# Substitutions in a nanobody against anaphase-promoting complex subunit 2

An arginine stands out as the only charged residue in a largely helical, hydrophobic site on the target, an anaphase-promoting complex subunit 2 C-terminal domain-containing protein from Protostomia.

Target sequence: MFASQVFWSYILGMLTNLGGLSLDRIHSMLRMFALGGVSEAGECTRQQLRHFLEGKLREGQLICEDDLYKLP

Starting nanobody: EVQLVESGGGQVETGGSLRLSCQASGSTSSMGLYAWFRQRPGKEREFVATIYVKKGTLTYGSSVKGRFTISRDNAKSTVYLQMNSLKPEDTAVYYCYAFSSEEDSWGQGTQVTVSS

Here is the predicted structure of the unmutated complex.
């Protein structure tokens, strides 16, 4: 719950600044931030991240092209 | 491939300041962000600060916010960490990190020791 709101803010920052990223690159960066002391919550698994991103796709907050997640 | 070389580490008293530098070389034009991490004795490597290349957006770990400042000299491909109000618990090896959509790279680290 609180972890997903933090993850969304990091994902927004990534996509705003880096452009499209694959699931694996987003997951890799989120794991890095978990190592960096910003994670007061448990780790986000790849499957949890995929479900989270699917929700954002359905809500129209993301698009996915050629396996790259992007901001609309 | 990007190579990262840190410098500016050393010994300093509690309350003091240090400025770390990270010189990036190689294919730096493809990097999307740079960051500092640190590894304190007996601890896992932890995030300190990030700077995004395109927009200059900054983020900080909670333990250093307000005391440390990350910055970048666009012309020199150099990333800095200004560390103020240093405490003994800031003693660590500090690593520079670079990230892009394709790859990531780490520097070799520079030691910072804060004496009481």
């Amino acid at each position: 719950m609180f972890a997903s709101q933090v993850f969304w803010s990091y994902i927004l920052g990534m996509l705003t600044n880096l452009g499209g990223l694959s699931l694996d690159r987003i997951h890799s960066m989120l794991r890095m931030f978990a190592l960096g002391g910003v994670s007061e919550a448990g780790e986000c698994t790849r499957q949890q991240l995929r479900h989270f991103l699917e929700g954002k796709l359905r809500e129209g907050q993301l698009i996915c092209e050629d396996d790259l997640y992007k901001l609309p | 491939e990007v190579q990262l070389v840190e410098s500016g580490g050393g010994q300093v008293e509690t309350g003091g300041s240090l400025r770390l530098s990270c010189q990036a070389s190689g294919s730096t034009s493809s990097m999307g962000l740079y960051a500092w991490f640190r590894q304190r004795p007996g601890k896992e490597r932890e995030f300190v600060a990030t700077i995004y290349v395109k927009k200059g957006t900054l983020t900080y770990g909670s333990s250093v916010k307000g005391r440390f400042t990350i910055s970048r000299d666009n012309a020199k491909s150099t990333v800095y960490l200004q560390m103020n109000s240093l405490k003994p618990e800031d003693t660590a090896v500090y690593y520079c990190y670079a990230f892009s959509s394709e790859e990531d790279s780490w520097g070799q680290g520079t030691q910072v020791t804060v004496s009481s």

All structures and binding effects here are computed, not measured. Numbering is sequential along each chain, without an antibody scheme. Every substitution is made in the baseline, the best nanobody so far.

## Round 1

Q: Would you expect threonine 59 to phenylalanine with phenylalanine 99 to alanine to destabilise the complex?

A: No, it is predicted to be stabilised, and this variant becomes the baseline. In CDR2, Phe59 reaches target Tyr10, where threonine had no steady contact. In CDR3, Ala99 gives up most packing against target Leu18, Arg25 and Met29. Neither substitution is tested alone.

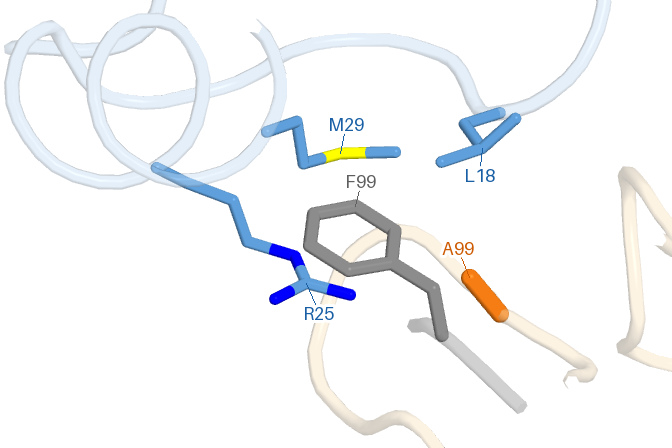
Phenylalanine 99 to alanine, old side chain gray and new orange, with target Leu18, Arg25 and Met29 in blue. In every panel, a dashed line is a polar contact in that particular model; the discussion ignores those that don't recur across predictions.

## Round 2

Q: True or false: combining tyrosine 52 to lysine, lysine 54 to glutamate and serine 101 to threonine strengthens binding.

A: False; predicted binding is far weaker, with no reliable placement. In CDR2, Tyr52 had covered target Gly13, Met14, Asn17 and Leu18. That uncharged patch may reject lysine, though the other substitutions could contribute.

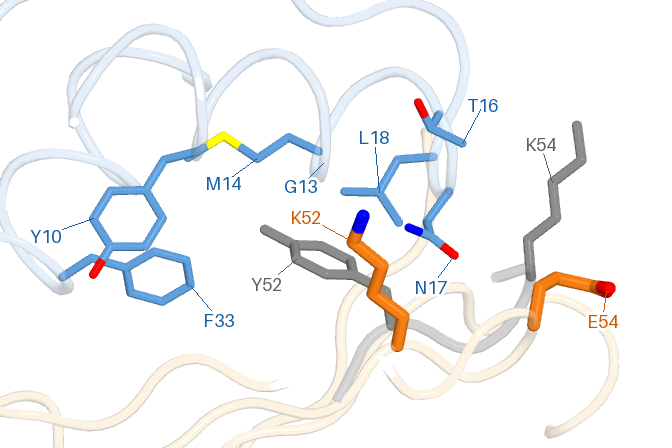
Tyrosine 52 to lysine and lysine 54 to glutamate, with target Gly13, Met14 and Asn17.

## Round 3

Q: With tyrosine 97 to asparagine and serine 100 to threonine, does the nanobody bind more tightly?

A: No; modelled binding is weaker. In CDR3, Thr100 keeps the backbone hydrogen bond to target Arg25, so the likelier cause is that short, polar Asn97 loses target Met32.

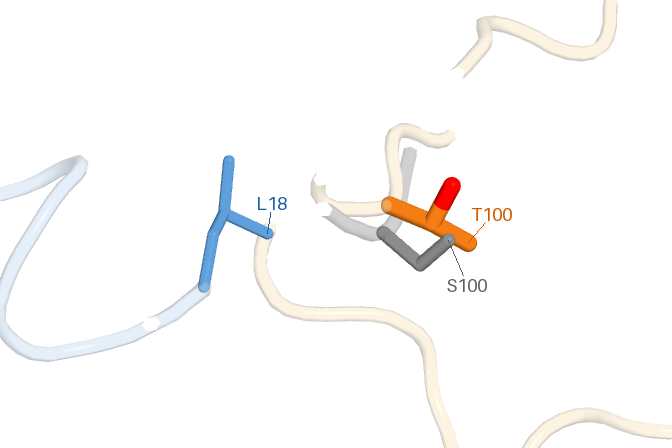
Serine 100 to threonine, with target Leu18.

## Round 4

Q: If the baseline acquires leucine 33 to tryptophan, lysine 54 to asparagine and glutamate 103 to aspartate, which way does binding move?

A: Downward, by prediction. In CDR1, Trp33 trades target Leu18 for Met29 and Phe33, perhaps crowding framework Phe37 off the latter. Binder positions 54 and 103 keep their backbone hydrogen bonds, but Asn54 stops packing against target Asn17.

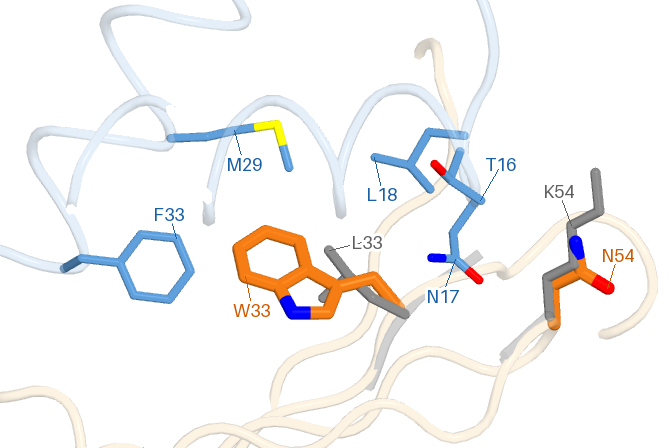
Leucine 33 to tryptophan and lysine 54 to asparagine, with target Asn17, Met29 and Phe33.

## Round 5

Q: Lysine 55 to threonine would impair recognition of the target. True?

A: Not true; predicted recognition improves, and the baseline takes Thr55. This CDR2 position exchanges packing against target Thr16 for backbone and side-chain hydrogen bonds to Asn17. A short hydroxyl side chain seems well matched to that amide.

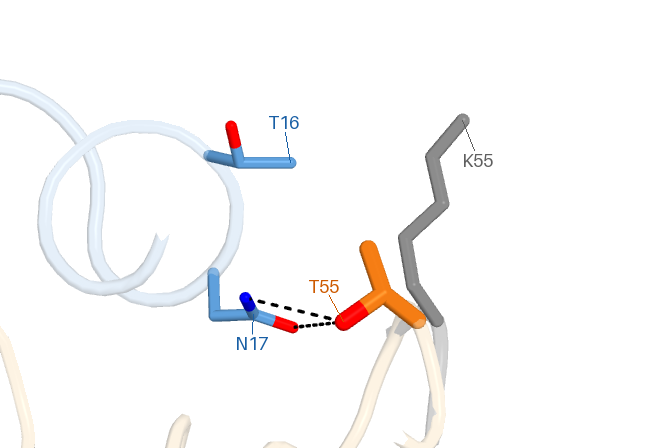
Lysine 55 to threonine, with target Thr16 and Asn17.

## Round 6

Q: Is leucine 33 to tyrosine a gain, a loss or neutral for binding?

A: A predicted loss. Like tryptophan, Tyr33 leaves target Leu18 for Phe33, which binder Phe37 then loses. With these neighbours, the ring apparently disrupts existing packing.

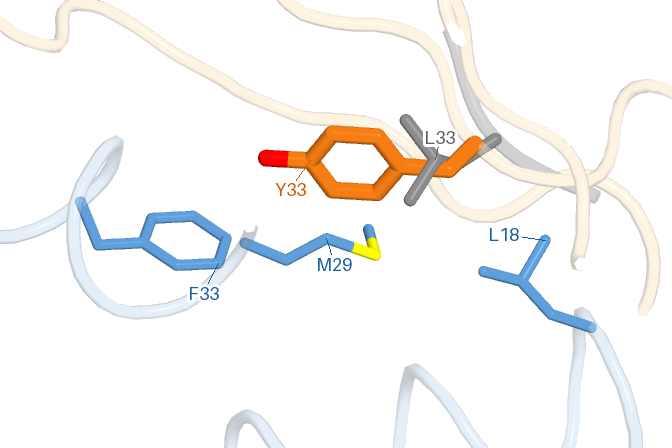
Leucine 33 to tyrosine, with target Leu18, Met29 and Phe33.

## Round 7

Q: Would you expect threonine 57 to serine with phenylalanine 59 to threonine to destabilise the complex?

A: No, computed stability stays about the same, and the baseline stands. Binder position 57 has no steady contact either way. Thr59 loses target Tyr10, suggesting that this contact is dispensable here.

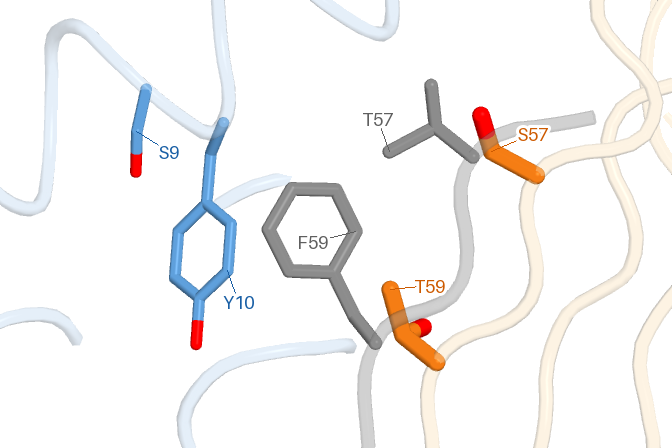
Phenylalanine 59 to threonine and threonine 57 to serine, with target Ser9 and Tyr10.

## Round 8

Q: True or false: combining phenylalanine 59 to threonine, serine 101 to tyrosine and glutamate 103 to glycine strengthens binding.

A: False; predicted binding is essentially unchanged, so nothing carries forward. Tyr101 keeps the backbone hydrogen bond to target Arg25, while Gly103 loses its own and Thr59 leaves target Tyr10. New packing of binder Leu33 against target Phe33 may compensate.

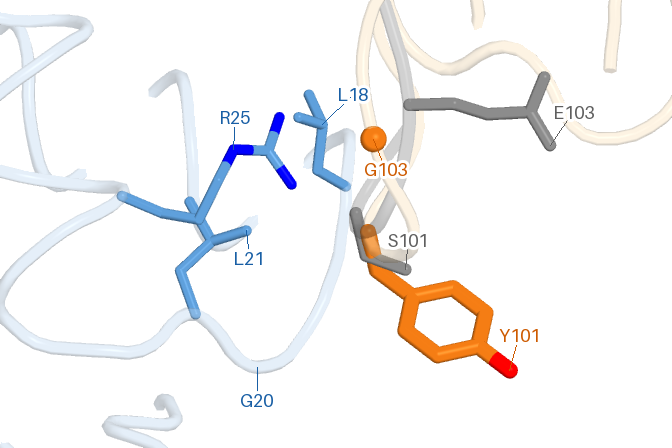
Serine 101 to tyrosine and glutamate 103 to glycine, with target Leu21 and Arg25.

## Round 9

Q: With tyrosine 52 to aspartate and aspartate 104 to asparagine, does the nanobody bind more tightly?

A: No; predicted binding is far weaker, and no dependable complex emerges. Binder Asp104 had only grazed target Arg25, so suspicion falls on replacing the well-packed Tyr52 ring with a charge.

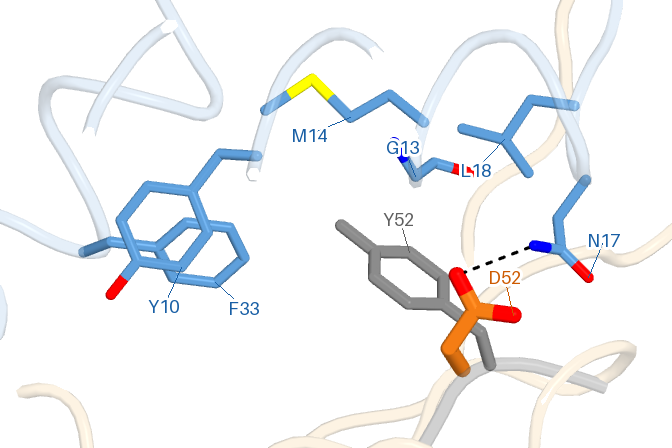
Tyrosine 52 to aspartate, with target Gly13, Met14, Asn17 and Leu18.

## Round 10

Q: If the baseline acquires leucine 33 to phenylalanine, tyrosine 52 to methionine and phenylalanine 59 to leucine, which way does binding move?

A: Downward, as modelled. Binder position 33 keeps its partners, but Met52 loses target Met14, Leu18 and the hydrogen bond to Tyr10, which binder Leu59 scarcely reaches. A flexible chain probably covers this helix less well than a ring.

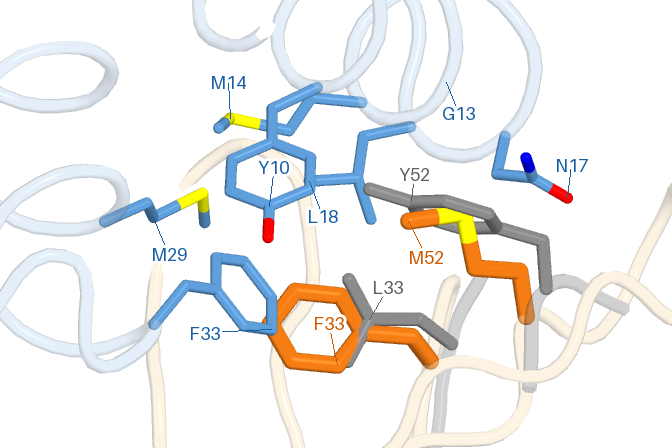
Tyrosine 52 to methionine and leucine 33 to phenylalanine, with target Gly13, Leu18 and Met29.

## Round 11

Q: Tyrosine 52 to valine would impair recognition. True?

A: True, predicted recognition is severely impaired. Val52 reaches only target Asn17, and binder Lys54 and Thr55 lose their backbone hydrogen bonds to that residue. Tyrosine seems both to cover the helix and to position its own loop.

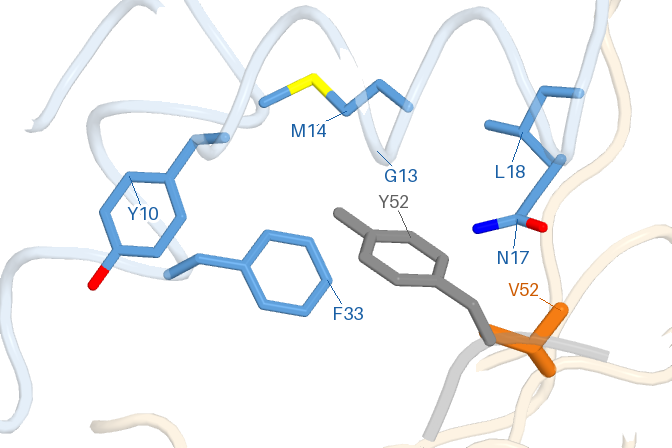
Tyrosine 52 to valine, with target Gly13, Met14, Asn17 and Leu18.

## Round 12

Q: Are phenylalanine 59 to threonine, alanine 99 to phenylalanine and serine 101 to tyrosine together a gain, a loss or neutral?

A: A predicted loss. Phe99 regains target Leu18, Arg25 and Met29, but Tyr101 loses its backbone bond to Arg25, and binder Leu33 leaves target Leu18. Thr59 and Tyr101 are tolerated in round 8, so the two CDR3 rings may compete for room.

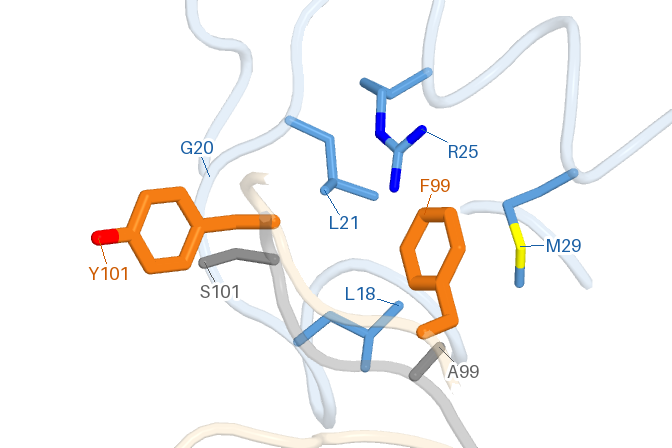
Alanine 99 to phenylalanine and serine 101 to tyrosine, with target Leu18, Arg25 and Met29.

## Round 13

Q: Would you expect leucine 33 to tyrosine, threonine 50 to methionine and alanine 99 to tyrosine to destabilise the complex?

A: No, it is predicted to be greatly stabilised, and all three enter the baseline. The nanobody shifts, Met50 in CDR2 gains target Phe33, and Tyr99 lies against target Leu18, Leu21 and Arg25. Binder Tyr33, unfavourable alone, now retains both target Leu18 and Met29, suggesting that its fit depends on its neighbours.

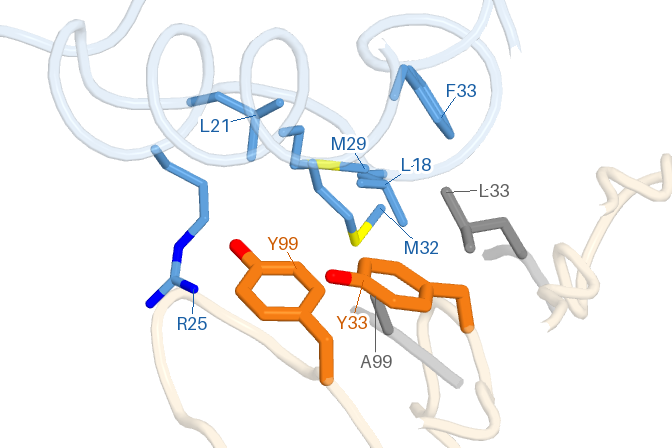
Leucine 33 to tyrosine and alanine 99 to tyrosine, with target Leu18, Leu21, Arg25 and Met29.

## Round 14

Q: True or false: tyrosine 99 to isoleucine with glutamate 103 to proline strengthens binding.

A: False; computed binding weakens. Ile99 loses target Leu18 and Leu21, and binder Glu102 loses hydrogen bonds to target Ser22 and Arg25. Isoleucine's shorter reach or proline's constrained backbone could be responsible.

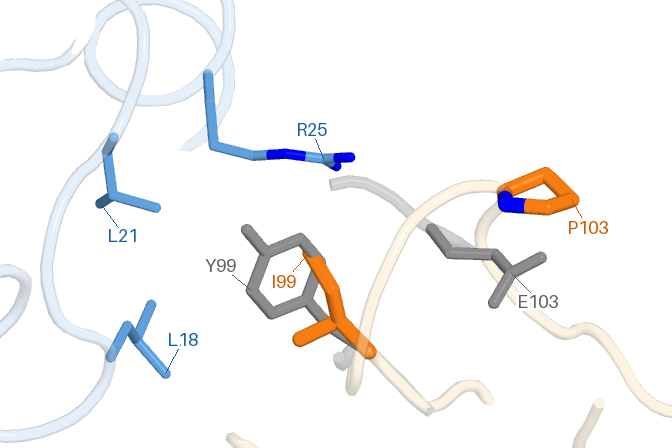
Tyrosine 99 to isoleucine and glutamate 103 to proline, with target Leu18, Leu21 and Arg25.

## Round 15

Q: With tyrosine 33 to proline and tyrosine 99 to glutamate, does the nanobody bind more tightly?

A: No; predicted binding is far weaker, and the nanobody's placement becomes uncertain. Both rings had rested on target Leu18, in a hydrophobic patch that proline and charged glutamate probably cover poorly.

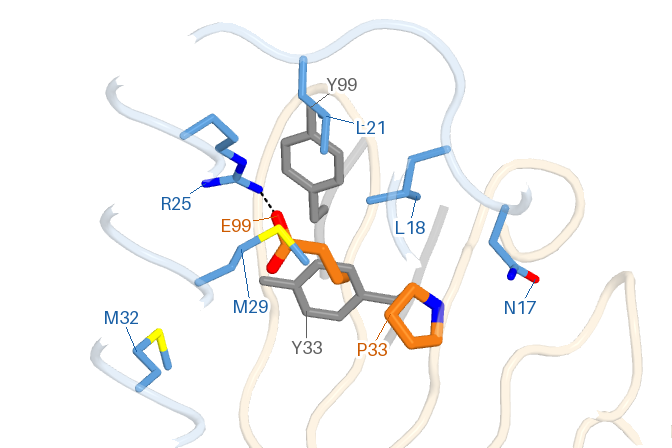
Tyrosine 99 to glutamate and tyrosine 33 to proline, with target Leu18, Arg25 and Met29.

## Round 16

Q: If the baseline acquires tyrosine 52 to phenylalanine, which way does binding move?

A: Sharply downward, by prediction. Phe52 keeps tyrosine's partners and adds target Met14, yet the nanobody shifts, with framework Phe47 trading target Met32 and Val38 for Phe33. The hydroxyl appears important, but it has no hydrogen bond to the target in this baseline, so the contacts do not explain why.

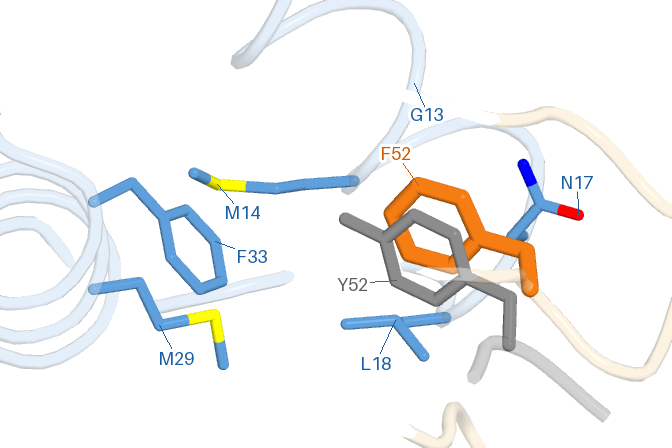
Tyrosine 52 to phenylalanine, with target Gly13, Met14, Asn17 and Leu18.

## Round 17

Q: Methionine 50 to threonine, phenylalanine 59 to threonine and glutamate 102 to glycine would together impair recognition. True?

A: True, modelled recognition is impaired. Thr50 only brushes target Phe33, and Thr59 loses target Tyr10. In CDR3, Gly102 forfeits hydrogen bonds to target Ser22 and a salt bridge with Arg25. Any of these losses could contribute.

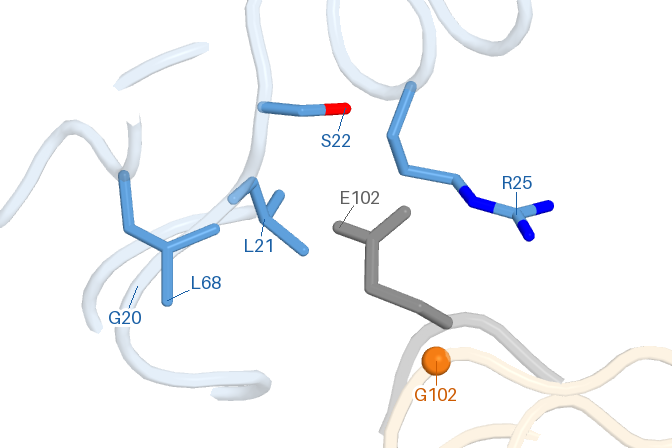
Glutamate 102 to glycine, with target Ser22 and Arg25.

## Round 18

Q: Is methionine 50 to tyrosine with threonine 55 to serine a gain, a loss or neutral?

A: A predicted loss, although Tyr50 adds target Met29 and Met32. Ser55 keeps the hydrogen bonds to target Asn17 but no longer packs against it. Threonine's methyl group may matter, or the rigid ring may fit less well than methionine.

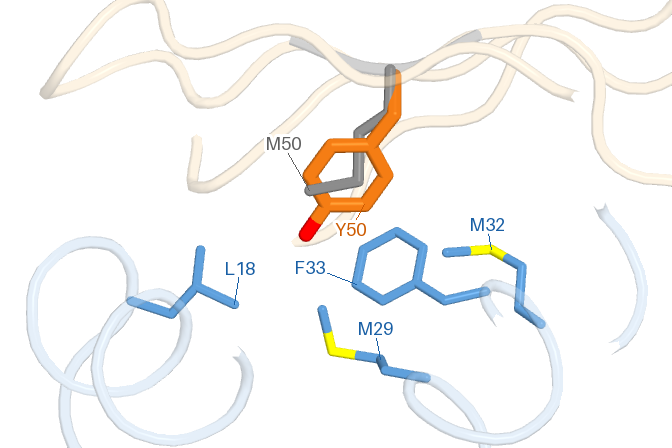
Methionine 50 to tyrosine, with target Met29, Met32 and Phe33.

## Round 19

Q: Would you expect glycine 32 to aspartate with phenylalanine 59 to leucine to destabilise the complex?

A: Yes, it is predicted to be strongly destabilised. Leu59 loses target Tyr10, while Asp32 in CDR1 presses a charge against target Leu18, which glycine hardly touched. That mismatch may explain why binder Tyr99 and Tyr52 lose target Leu18 and Gly13, respectively.

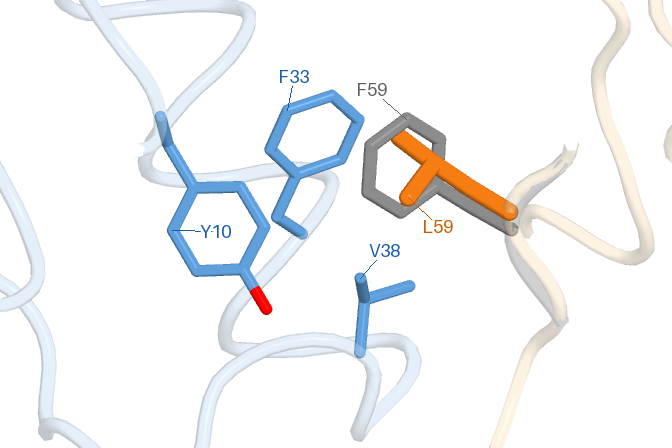
Phenylalanine 59 to leucine, with target Tyr10, Phe33 and Val38.

## What the predictions favour

The best design comes from round 13 and is predicted to bind far better than the start, with a confidently modelled interface. Its new residues are Tyr33, Met50, Thr55, Phe59 and Tyr99.

Final nanobody: EVQLVESGGGQVETGGSLRLSCQASGSTSSMGYYAWFRQRPGKEREFVAMIYVKTGTLFYGSSVKGRFTISRDNAKSTVYLQMNSLKPEDTAVYYCYAYSSEEDSWGQGTQVTVSS

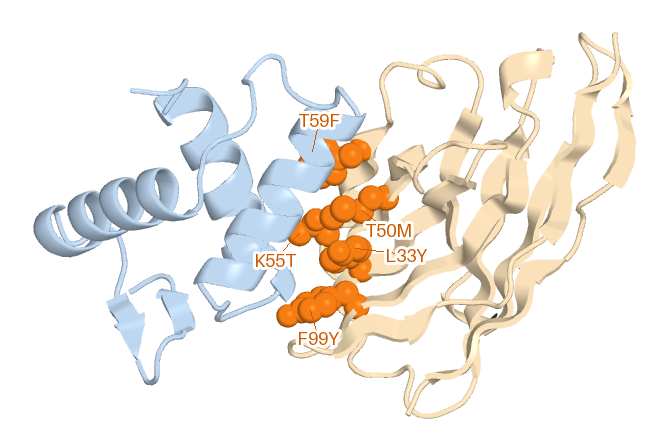
The final complex, target pale blue and binder pale orange, with side chains that differ from the start as orange spheres.

The predictions most clearly favour tyrosine at binder position 52, against target Gly13, Asn17 and Leu18; even phenylalanine falls far short. Nearby, they favour threonine at 55, hydrogen-bonded to target Asn17.

Binder Tyr33, Met50 and Tyr99 are favoured as a set, covering target Leu18, Leu21, Met29 and Phe33. Framework Phe37 and Phe47 extend the hydrophobic face, as does Phe59, whose individual value is less certain. Acidic binder Glu102 and Asp104 pair with target Arg25, though neither is tested alone.

The predictions argue against replacing Tyr52, placing charges at binder positions 32, 52 or 99 near target Leu18, and enlarging position 33 without accompanying changes at 50 and 99.